A threonine on a strand, its backbone open to hydrogen bonding, was the most distinctive residue of this site, which also spanned neighbouring strands and helices. The target was a HicB family antitoxin from a type II toxin-antitoxin system of Cytophagales, and the binder was a nanobody (VHH).

Target sequence: MEKKHPEEHIKINRTKSERRFQAELRLVSFKDGEFFMNYIPSLNLTGYGDTDEEARHMLMDIVLKDYIDNLMHLPESDLYIELRQYGWVRKPFLTKQLRNIQFLDTNTIKDTFNLPAETVIEEKYVTA

Starting nanobody: EVQLLESGGGLVQPGGSLRLSCAASGFTFRLHQMSWVRQAPGKGPEWVSGISNSEGYTYYAASVKGRFTISRDNSKNTLYLQMNSLRAEDTAVYYCARGIFGESGFGNAPRGQGTLVTVSS

Backbone model:
């Protein structure tokens, strides 16, 4: 039996005492010239570095954390409008959970970053 | 709704300087990484520089590193590009764009009308 690729998920909990953002996100990585790049297509967030580890650290520990912090301080309607721009929609009857209805394939990513056709794009799913 | 308006382009001699501005409205500016992209006559778009959402992580194409400086002022919803030591090959229409080379950032994504920079003796 063939395995399906994991799906991306966001779950948001906002109460007076708690602000929690939980996600499973698709992360792609590749080289662009001498730099390593990490990219989360569903949030359009990018990290760069001299190594893959540096690019991932920048993306996951700095850029994404800053994005989440700012997002979670928006009024609730503005938060969902922001995420909708990248294809995130709230699930019916599970309105704290979101799924993504868009998918940027590897060819589109190569065009977006003006990469050679032979560029190797690695994909993984990460927990935030 | 999303609006990006570039300004500051013009005619300048080689070795000169220009400062480009991009006024942003219709979205939460501080959430978004921003880029400058340029397109010279007869060429495809070329990414020039990018800047992180709320912190000063900056990135430059090799062709402009050391000569150009990207910055932003989130309180004014404005993106900047300081261009020094300009060369003829810097002649292009310069666009600001939301994101870094994503399909939503430059292809179908919001970008400005552009501002023309001409470097000529």
């Amino acid at each position: 039996m063939e395995k399906k690729h994991p799906e991306e998920h966001i779950k948001i909990n906002r109460t007076k005492s708690e602000r929690r953002f939980q996600a499973e996100l698709r992360l792609v990585s590749f080289k662009d010239g001498e730099f390593f790049m990490n990219y989360i297509p569903s949030l359009n967030l990018t990290g760069y570095g001299d190594t893959d580890e540096e690019a991932r650290h920048m993306l996951m520990d700095i850029v994404l954390k800053d994005y989440i912090d700012n997002l979670m301080h928006l009024p609730e309607s503005d938060l969902y409008i922001e995420l909708r721009q990248y294809g995130w929609v709230r699930k019916p009857f599970l309105t704290k959970q979101l799924r993504n209805i868009q998918f940027l394939d590897t060819n589109t990513i190569k065009d977006t970053f003006n990469l050679p056709a032979e560029t190797v794009i690695e994909e993984k799913y990460v927990t935030a | 709704e999303v609006q990006l308006l570039e300004s500051g382009g013009g005619l300048v001699q080689p070795g000169g300087s220009l400062r480009l501005s991009c006024a942003a409205s219709g979205f939460t500016f501080r959430l978004h990484q921003m880029s400058w992209v340029r397109q010279a006559p007869g060429k495809g778009p070329e990414w020039v520089s990018g800047i992180s959402n709320s912190e000063g992580y900056t990135y430059y194409a090799a062709s402009v590193k050391g000569r150009f400086t990207i910055s932003r002022d989130n309180s004014k919803n404005t993106l900047y590009l300081q261009m020094n030591s300009l060369r003829a090959e810097d002649t292009a229409v310069y666009y600001c764009a939301r994101g870094i080379f994503g399909e939503s950032g430059f292809g179908n994504a919001p970008r400005g009308q552009g501002t023309l920079v001409t470097v000529s003796s």

Every effect described here came from a computed assessment of a predicted structure, and neither structures nor outcomes were checked by experiment. Residues are numbered sequentially along each chain, not by an antibody scheme.

The threonine was T46, and Q33 in the nanobody's CDR1 hydrogen-bonded to its backbone. In the same loop, R30 bonded to target N70, L31 lay against target Y67, N70, L71 and E82, and H32 bonded to target E82 and Y86. In CDR2, Y57 rested on target M58 and I62, and Y59 on target Y48. In CDR3, R98 bonded to target Q85 and F101 met target F113. Each trial made one or more swaps in the incumbent, the best nanobody so far, and was judged against it.

In trial 1, Q33->F was predicted to bind more weakly. The phenylalanine reached target V63, but its ring could not replace the amide's hydrogen bond to the T46 backbone. The pose shifted, bringing binder W47 onto target Y48 and taking binder Y57 off target M58. New hydrogen bonds from CDR3 apparently did not make up the loss.

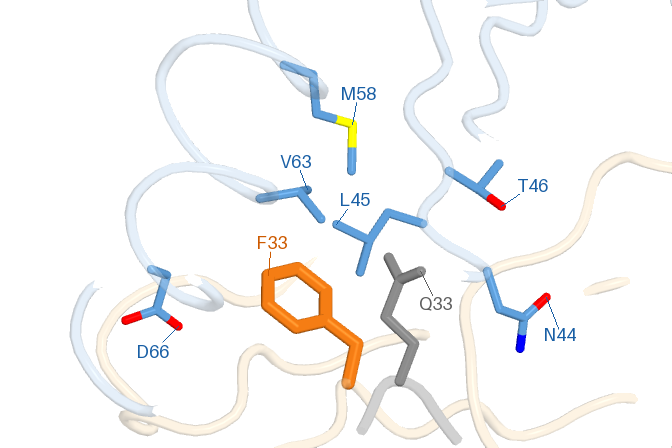
Q33->F near target T46 and V63, with the old side chain in gray, the new one in orange and target residues in blue. Only one of the repeated predictions is pictured each time, with dashes for its possible hydrogen bonds; the discussion ignores those that don't recur across predictions.

Trial 2, G99->Y, gave a poorer predicted binder. This CDR3 glycine had only grazed target N44, whereas the tyrosine lay against it. Other contacts formed, including binder E103 with target F35, while binder Y57 again left M58. A large ring here may have disturbed the seating of the loops, so that added contact did not mean a better fit.

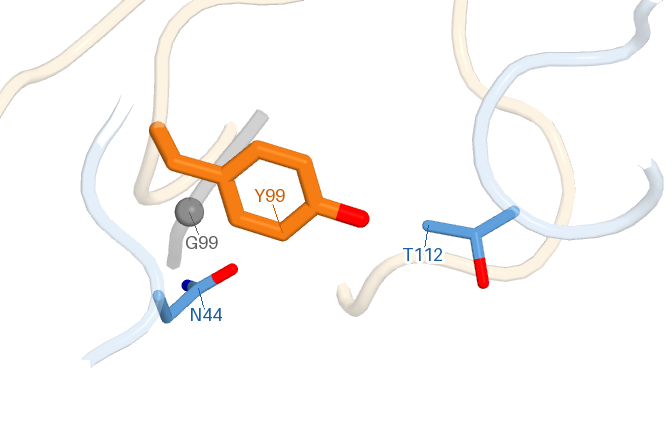
G99->Y with target N44 and T112.

The calculation disfavored L31->H in trial 3. The histidine stayed against target Y67, N70 and E82, exchanged L71 for L74, and added a hydrogen bond to E82. This partly hydrophobic patch probably suited leucine better, since a polar group must give up its bonds to water before it can gain from one at an interface.

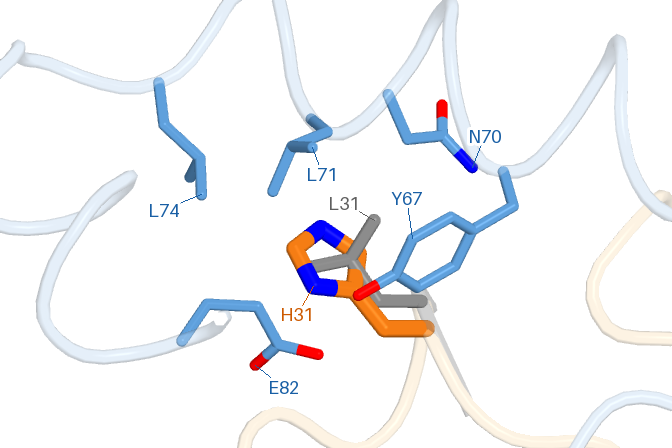
L31->H among target Y67, N70, L71, L74 and E82.

Trial 4 combined Q33->S/N53->F/Y57->Q and was expected to be a far weaker binder. In the incumbent, Q33 had bonded to target T46, N53 had sat at the fringe of target V63, D66 and Y67, and Y57 had covered target M58 and I62. The variant could not be placed reliably on the target, so its contacts were unknown and no single swap could be blamed.

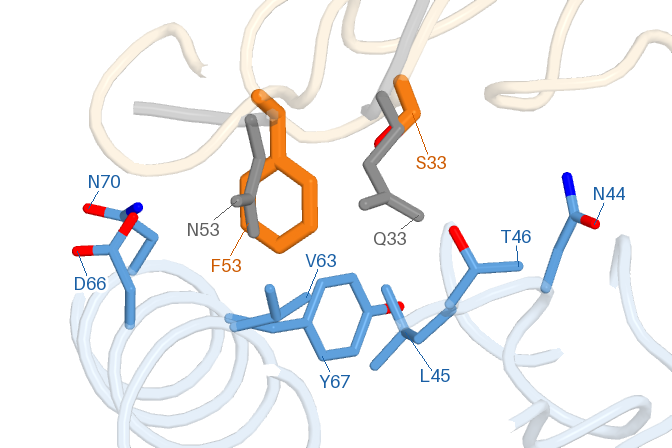
N53->F and Q33->S with target T46, V63, D66 and Y67.

With L31->R/N53->F/F101->Y, trial 5 produced a much poorer predicted binder. Its pose, too, was uncertain. A charge in place of the leucine beside target Y67 and L71 could have been costly, as could the bulky ring at binder position 53, shared with the previous trial. Neither swap was tested alone.

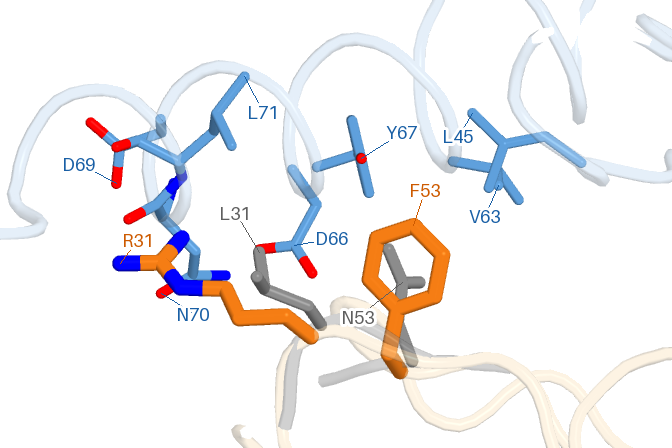
L31->R and N53->F, laid onto the earlier design's pose, near target V63, D66, Y67, N70 and L71.

In trial 6, Y59->R was predicted to bind more tightly, and it replaced the starting design as incumbent. The tyrosine had lain against target Y48, while the arginine reached both Y48 and F35. Its long chain and flat, positively charged tip suit aromatic surfaces, which plausibly explained the gain. The backbone of binder I100 also formed a hydrogen bond to target T46.

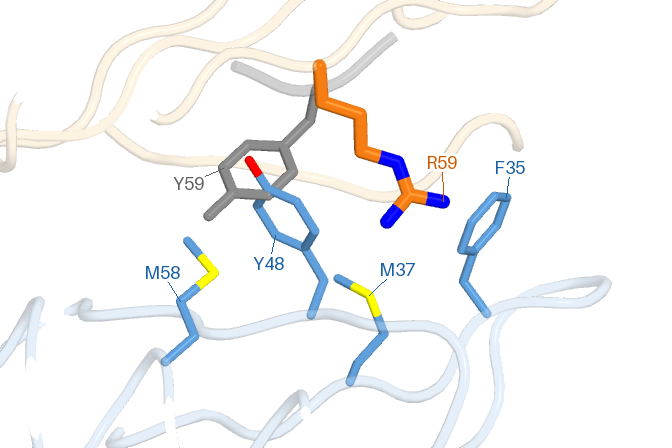
Y59->R with target F35, M37, Y48 and M58.

Trial 7, I100->L, gave a better predicted binder and was carried forward. Both isomers lay against target T46 and Y48 and bonded to T46 through their backbone. Farther along CDR3, G107 gained a backbone-to-backbone hydrogen bond with target D111. Moving the side chain's branch away from the main chain may have let the loop settle more comfortably.

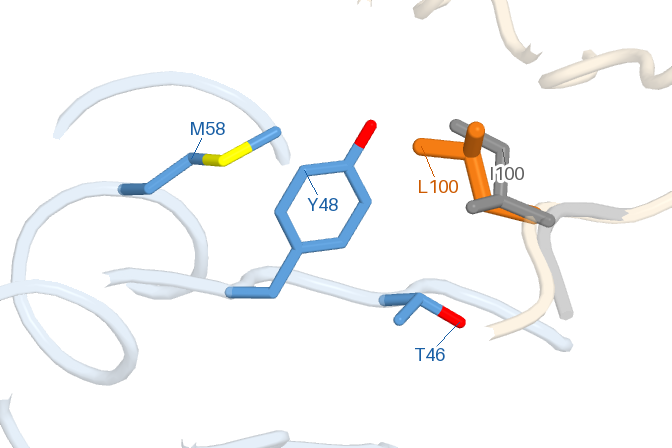
I100->L beside target T46, Y48 and M58.

The swaps G26->S/L31->D/G107->S of trial 8 were disfavored by the calculation. Binder position 26 lost its backbone hydrogen bond to target Q85, while S107 kept the backbone bonds to target D111 and T112. The aspartate at 31 still touched target Y67 and bonded to N70, but it gave up L71 and brought a negative charge close to E82. That repulsion was a likely cost, though it could not be separated from the other changes.

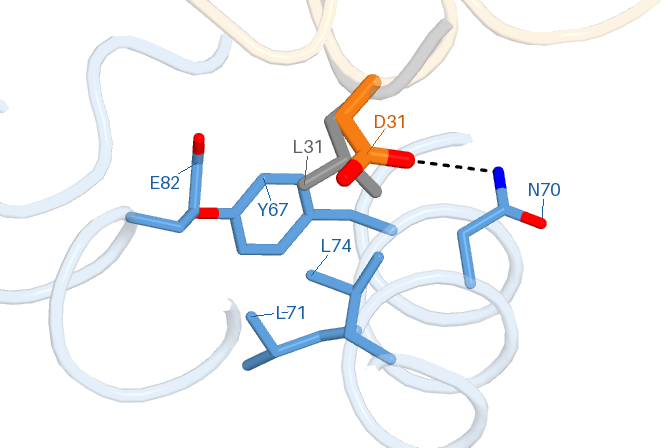
L31->D among target Y67, N70, L71 and E82.

In trial 9, N53->L left predicted binding about the same, and the incumbent stayed. The asparagine's hydrogen bond to the backbone of target V63 gave way to leucine packing against D66 and Y67. Binder T28 and R30 also picked up hydrogen bonds to target E82 and N70, respectively. Gains and losses seemed to cancel.

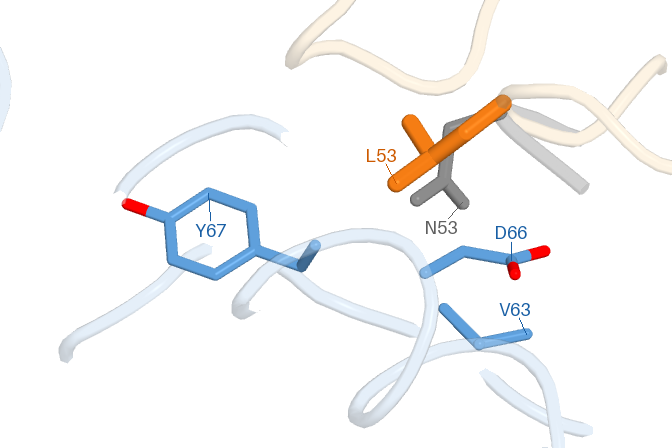
N53->L with target V63, D66 and Y67.

Trial 10 combined T28->I/F101->Y/A109->V and was expected to be a stronger binder, so all three swaps entered the incumbent. The isoleucine settled on target L74, which the threonine had only skimmed, and the valine reached target T112, where the alanine had made no lasting contact. The tyrosine stayed on target F113. Meanwhile binder L31 lost target L71, and binder E103 lost target F35. The added nonpolar contact was a reasonable explanation, but the credit belonged to the set.

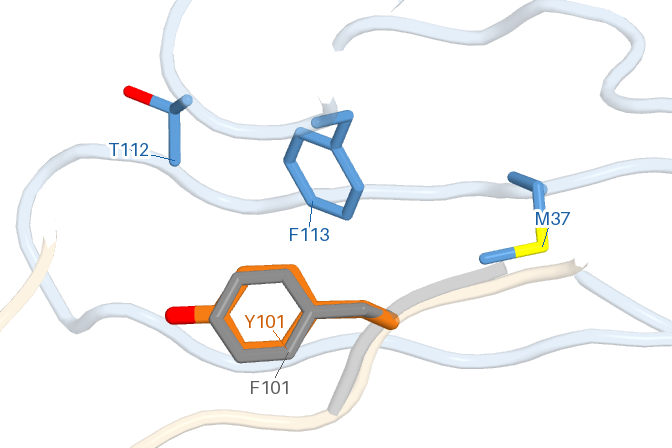
F101->Y near target M37, T112 and F113.

The calculation was indifferent to S54->V in trial 11, and the swap was not kept. The serine had hydrogen-bonded to target D66, whereas the valine leaned on I62 and D66. The neighbouring binder residue N53 took up a bond to D66, which may have covered for the missing hydroxyl.

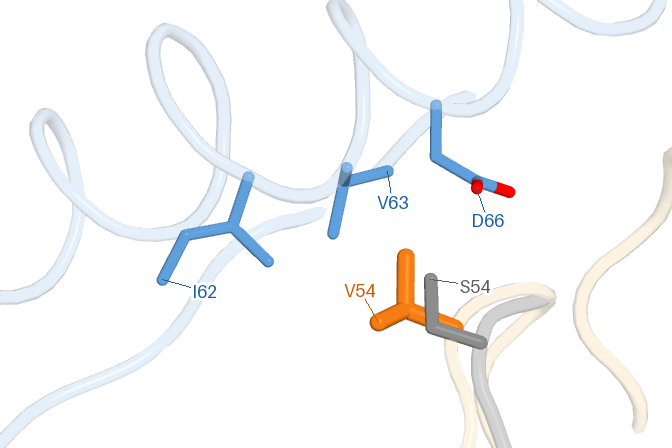
S54->V beside target I62, V63 and D66.

With L31->F/L100->F/S104->R, trial 12 was predicted to bind far more weakly. F31 added target L71 and L74 to its contacts, and F100 kept those of the leucine. R104 formed a salt bridge with target D32 and spread over N114, L115 and P116, but lost the serine's backbone and side-chain hydrogen bonds to D32. These contacts did not readily explain so large a drop. Three bigger side chains at once may have crowded the interface.

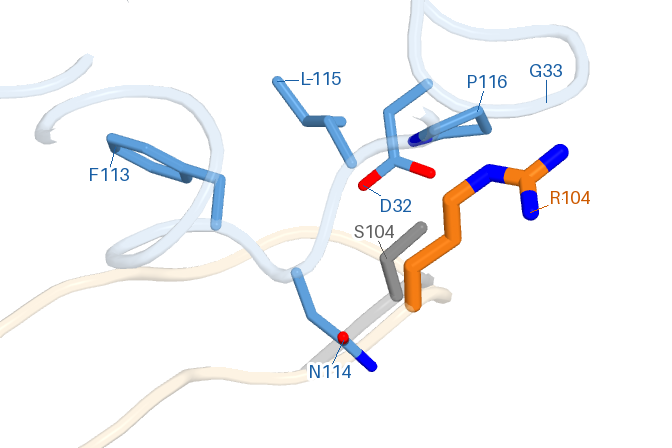
S104->R with target D32, N114, L115 and P116.

Trial 13, L100->H, yielded a poorer predicted binder. The histidine retained the backbone bond to target T46 and the packing against T46 and Y48, and binder L31 regained target L71, so no lost contact accounted for the result. Since leucine had also outranked isoleucine, the position seemed sensitive to both shape and polarity.

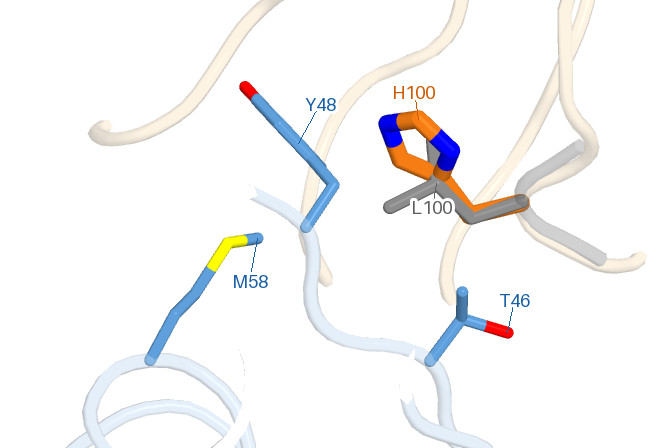
L100->H beside target T46, Y48 and M58.

In trial 14, Y101->L was expected to bind about as well as the incumbent, which kept its tyrosine. The leucine still lay against target F113, and binder E103 returned to target F35. The position apparently did not require an aromatic ring, as an aliphatic side chain served similarly.

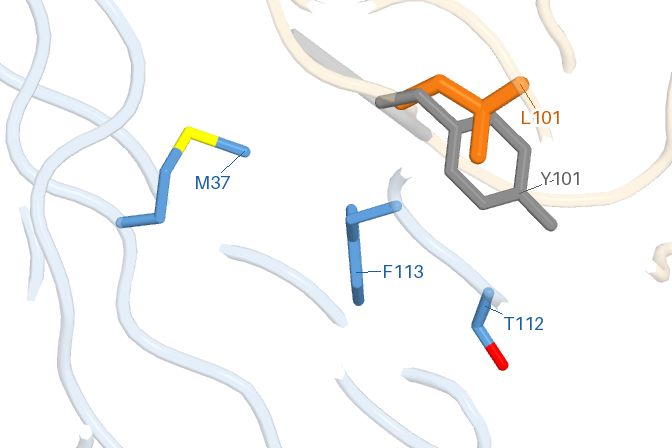
Y101->L near target M37, T112 and F113.

F106->R, in trial 15, was disfavored by the calculation. The phenylalanine had only brushed the target stretch from D111 to N114, while the arginine lay against N114 and hydrogen-bonded to it. The target contacts therefore offered no clear reason. Perhaps the ring helped to shape CDR3, whose next residue, G107, paired with the target backbone.

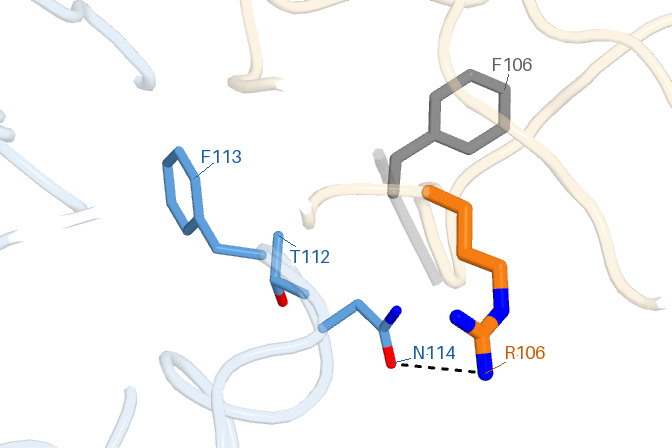
F106->R with target T112, F113 and N114.

Trial 16, Q33->I, was expected to be a much weaker binder. The isoleucine touched target T46 and V63 but could not bond to the T46 backbone. Hydrogen bonds also vanished from binder H32 to target Y86, from binder R98 to target Q85, and from the backbone of binder L100 to T46, although some new contacts formed elsewhere. Together with trial 1, this suggested that the glutamine held the nanobody in register in a way that hydrophobic side chains could not.

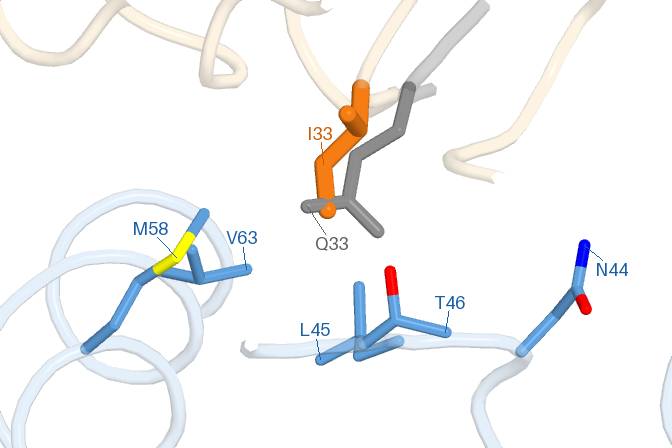
Q33->I near target N44, L45, T46 and V63.

In trial 17, G99->E gave a far poorer predicted binder. Where the glycine had been just within reach of target N44, the glutamate found no stable partner. Binder H32 lost its hold on target E82 and Y86, and new hydrogen bonds from binder R30 and Q33 did not compensate. With tyrosine also disfavored here, glycine's small size or backbone freedom was probably what mattered.

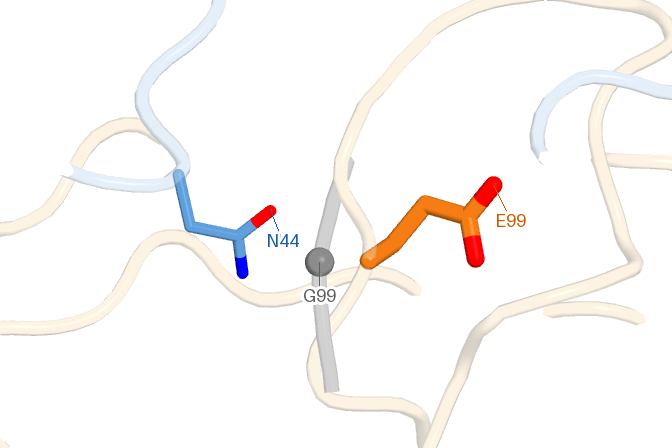
G99->E with target N44.

Y57->I, in trial 18, made no appreciable difference to predicted binding and was not kept. The incumbent's tyrosine rested on target I62, and the isoleucine reached both M58 and I62. Either side chain seemed to offer enough nonpolar surface for this part of the helix.

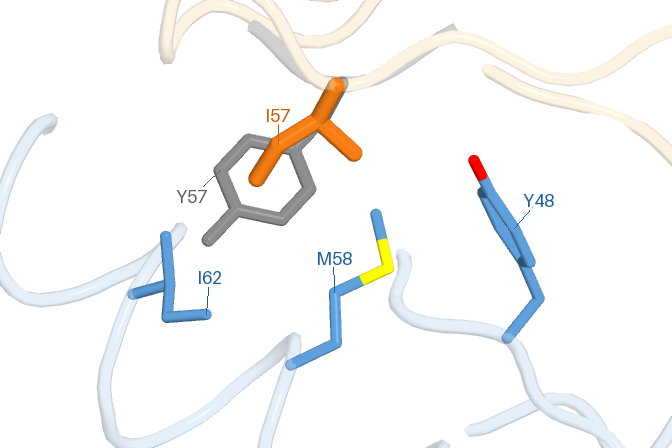
Y57->I beside target Y48, M58 and I62.

The best design overall was the incumbent from trial 10. It carried T28->I/Y59->R/I100->L/F101->Y/A109->V and was predicted to bind far more tightly than the start, with a confidently modelled interface.

Final nanobody: EVQLLESGGGLVQPGGSLRLSCAASGFIFRLHQMSWVRQAPGKGPEWVSGISNSEGYTRYAASVKGRFTISRDNSKNTLYLQMNSLRAEDTAVYYCARGLYGESGFGNVPRGQGTLVTVSS

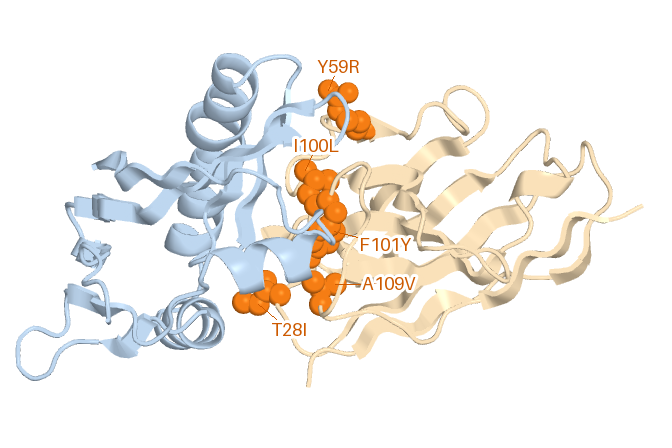
The whole final complex, with the target in pale blue, the binder in pale orange and the side chains that differ from the start as orange spheres.

The predictions favored a binder that hydrogen-bonded to this target's backbone and surrounded those bonds with well-fitted packing. At the centre, binder Q33 and the backbone of L100 engaged target T46, while binder G107 paired with target D111 and T112. Further polar links ran from binder H32 to target E82 and Y86, from R98 to target Q85, and from S104 to target D32 and N114, though none of these three residues was swapped alone. For packing, the calculation preferred leucine at 31 against target Y67, leucine at 100 against target Y48, and arginine at 59 across target F35 and Y48. Binder I28 and V109 were favored as part of a set with Y101. Positions 57 and 101 accepted aromatic or aliphatic side chains, and 53 and 54 each tolerated a modest hydrophobic one.

The predictions argued against a hydrophobic residue at binder position 33, replacing the glycine at 99, polar or charged residues at 31, histidine at 100, arginine at 106, and enlarging several interface residues at once. An extra contact was often of no benefit, so the favored course was to preserve the backbone bonds and loop fit first and add packing around them.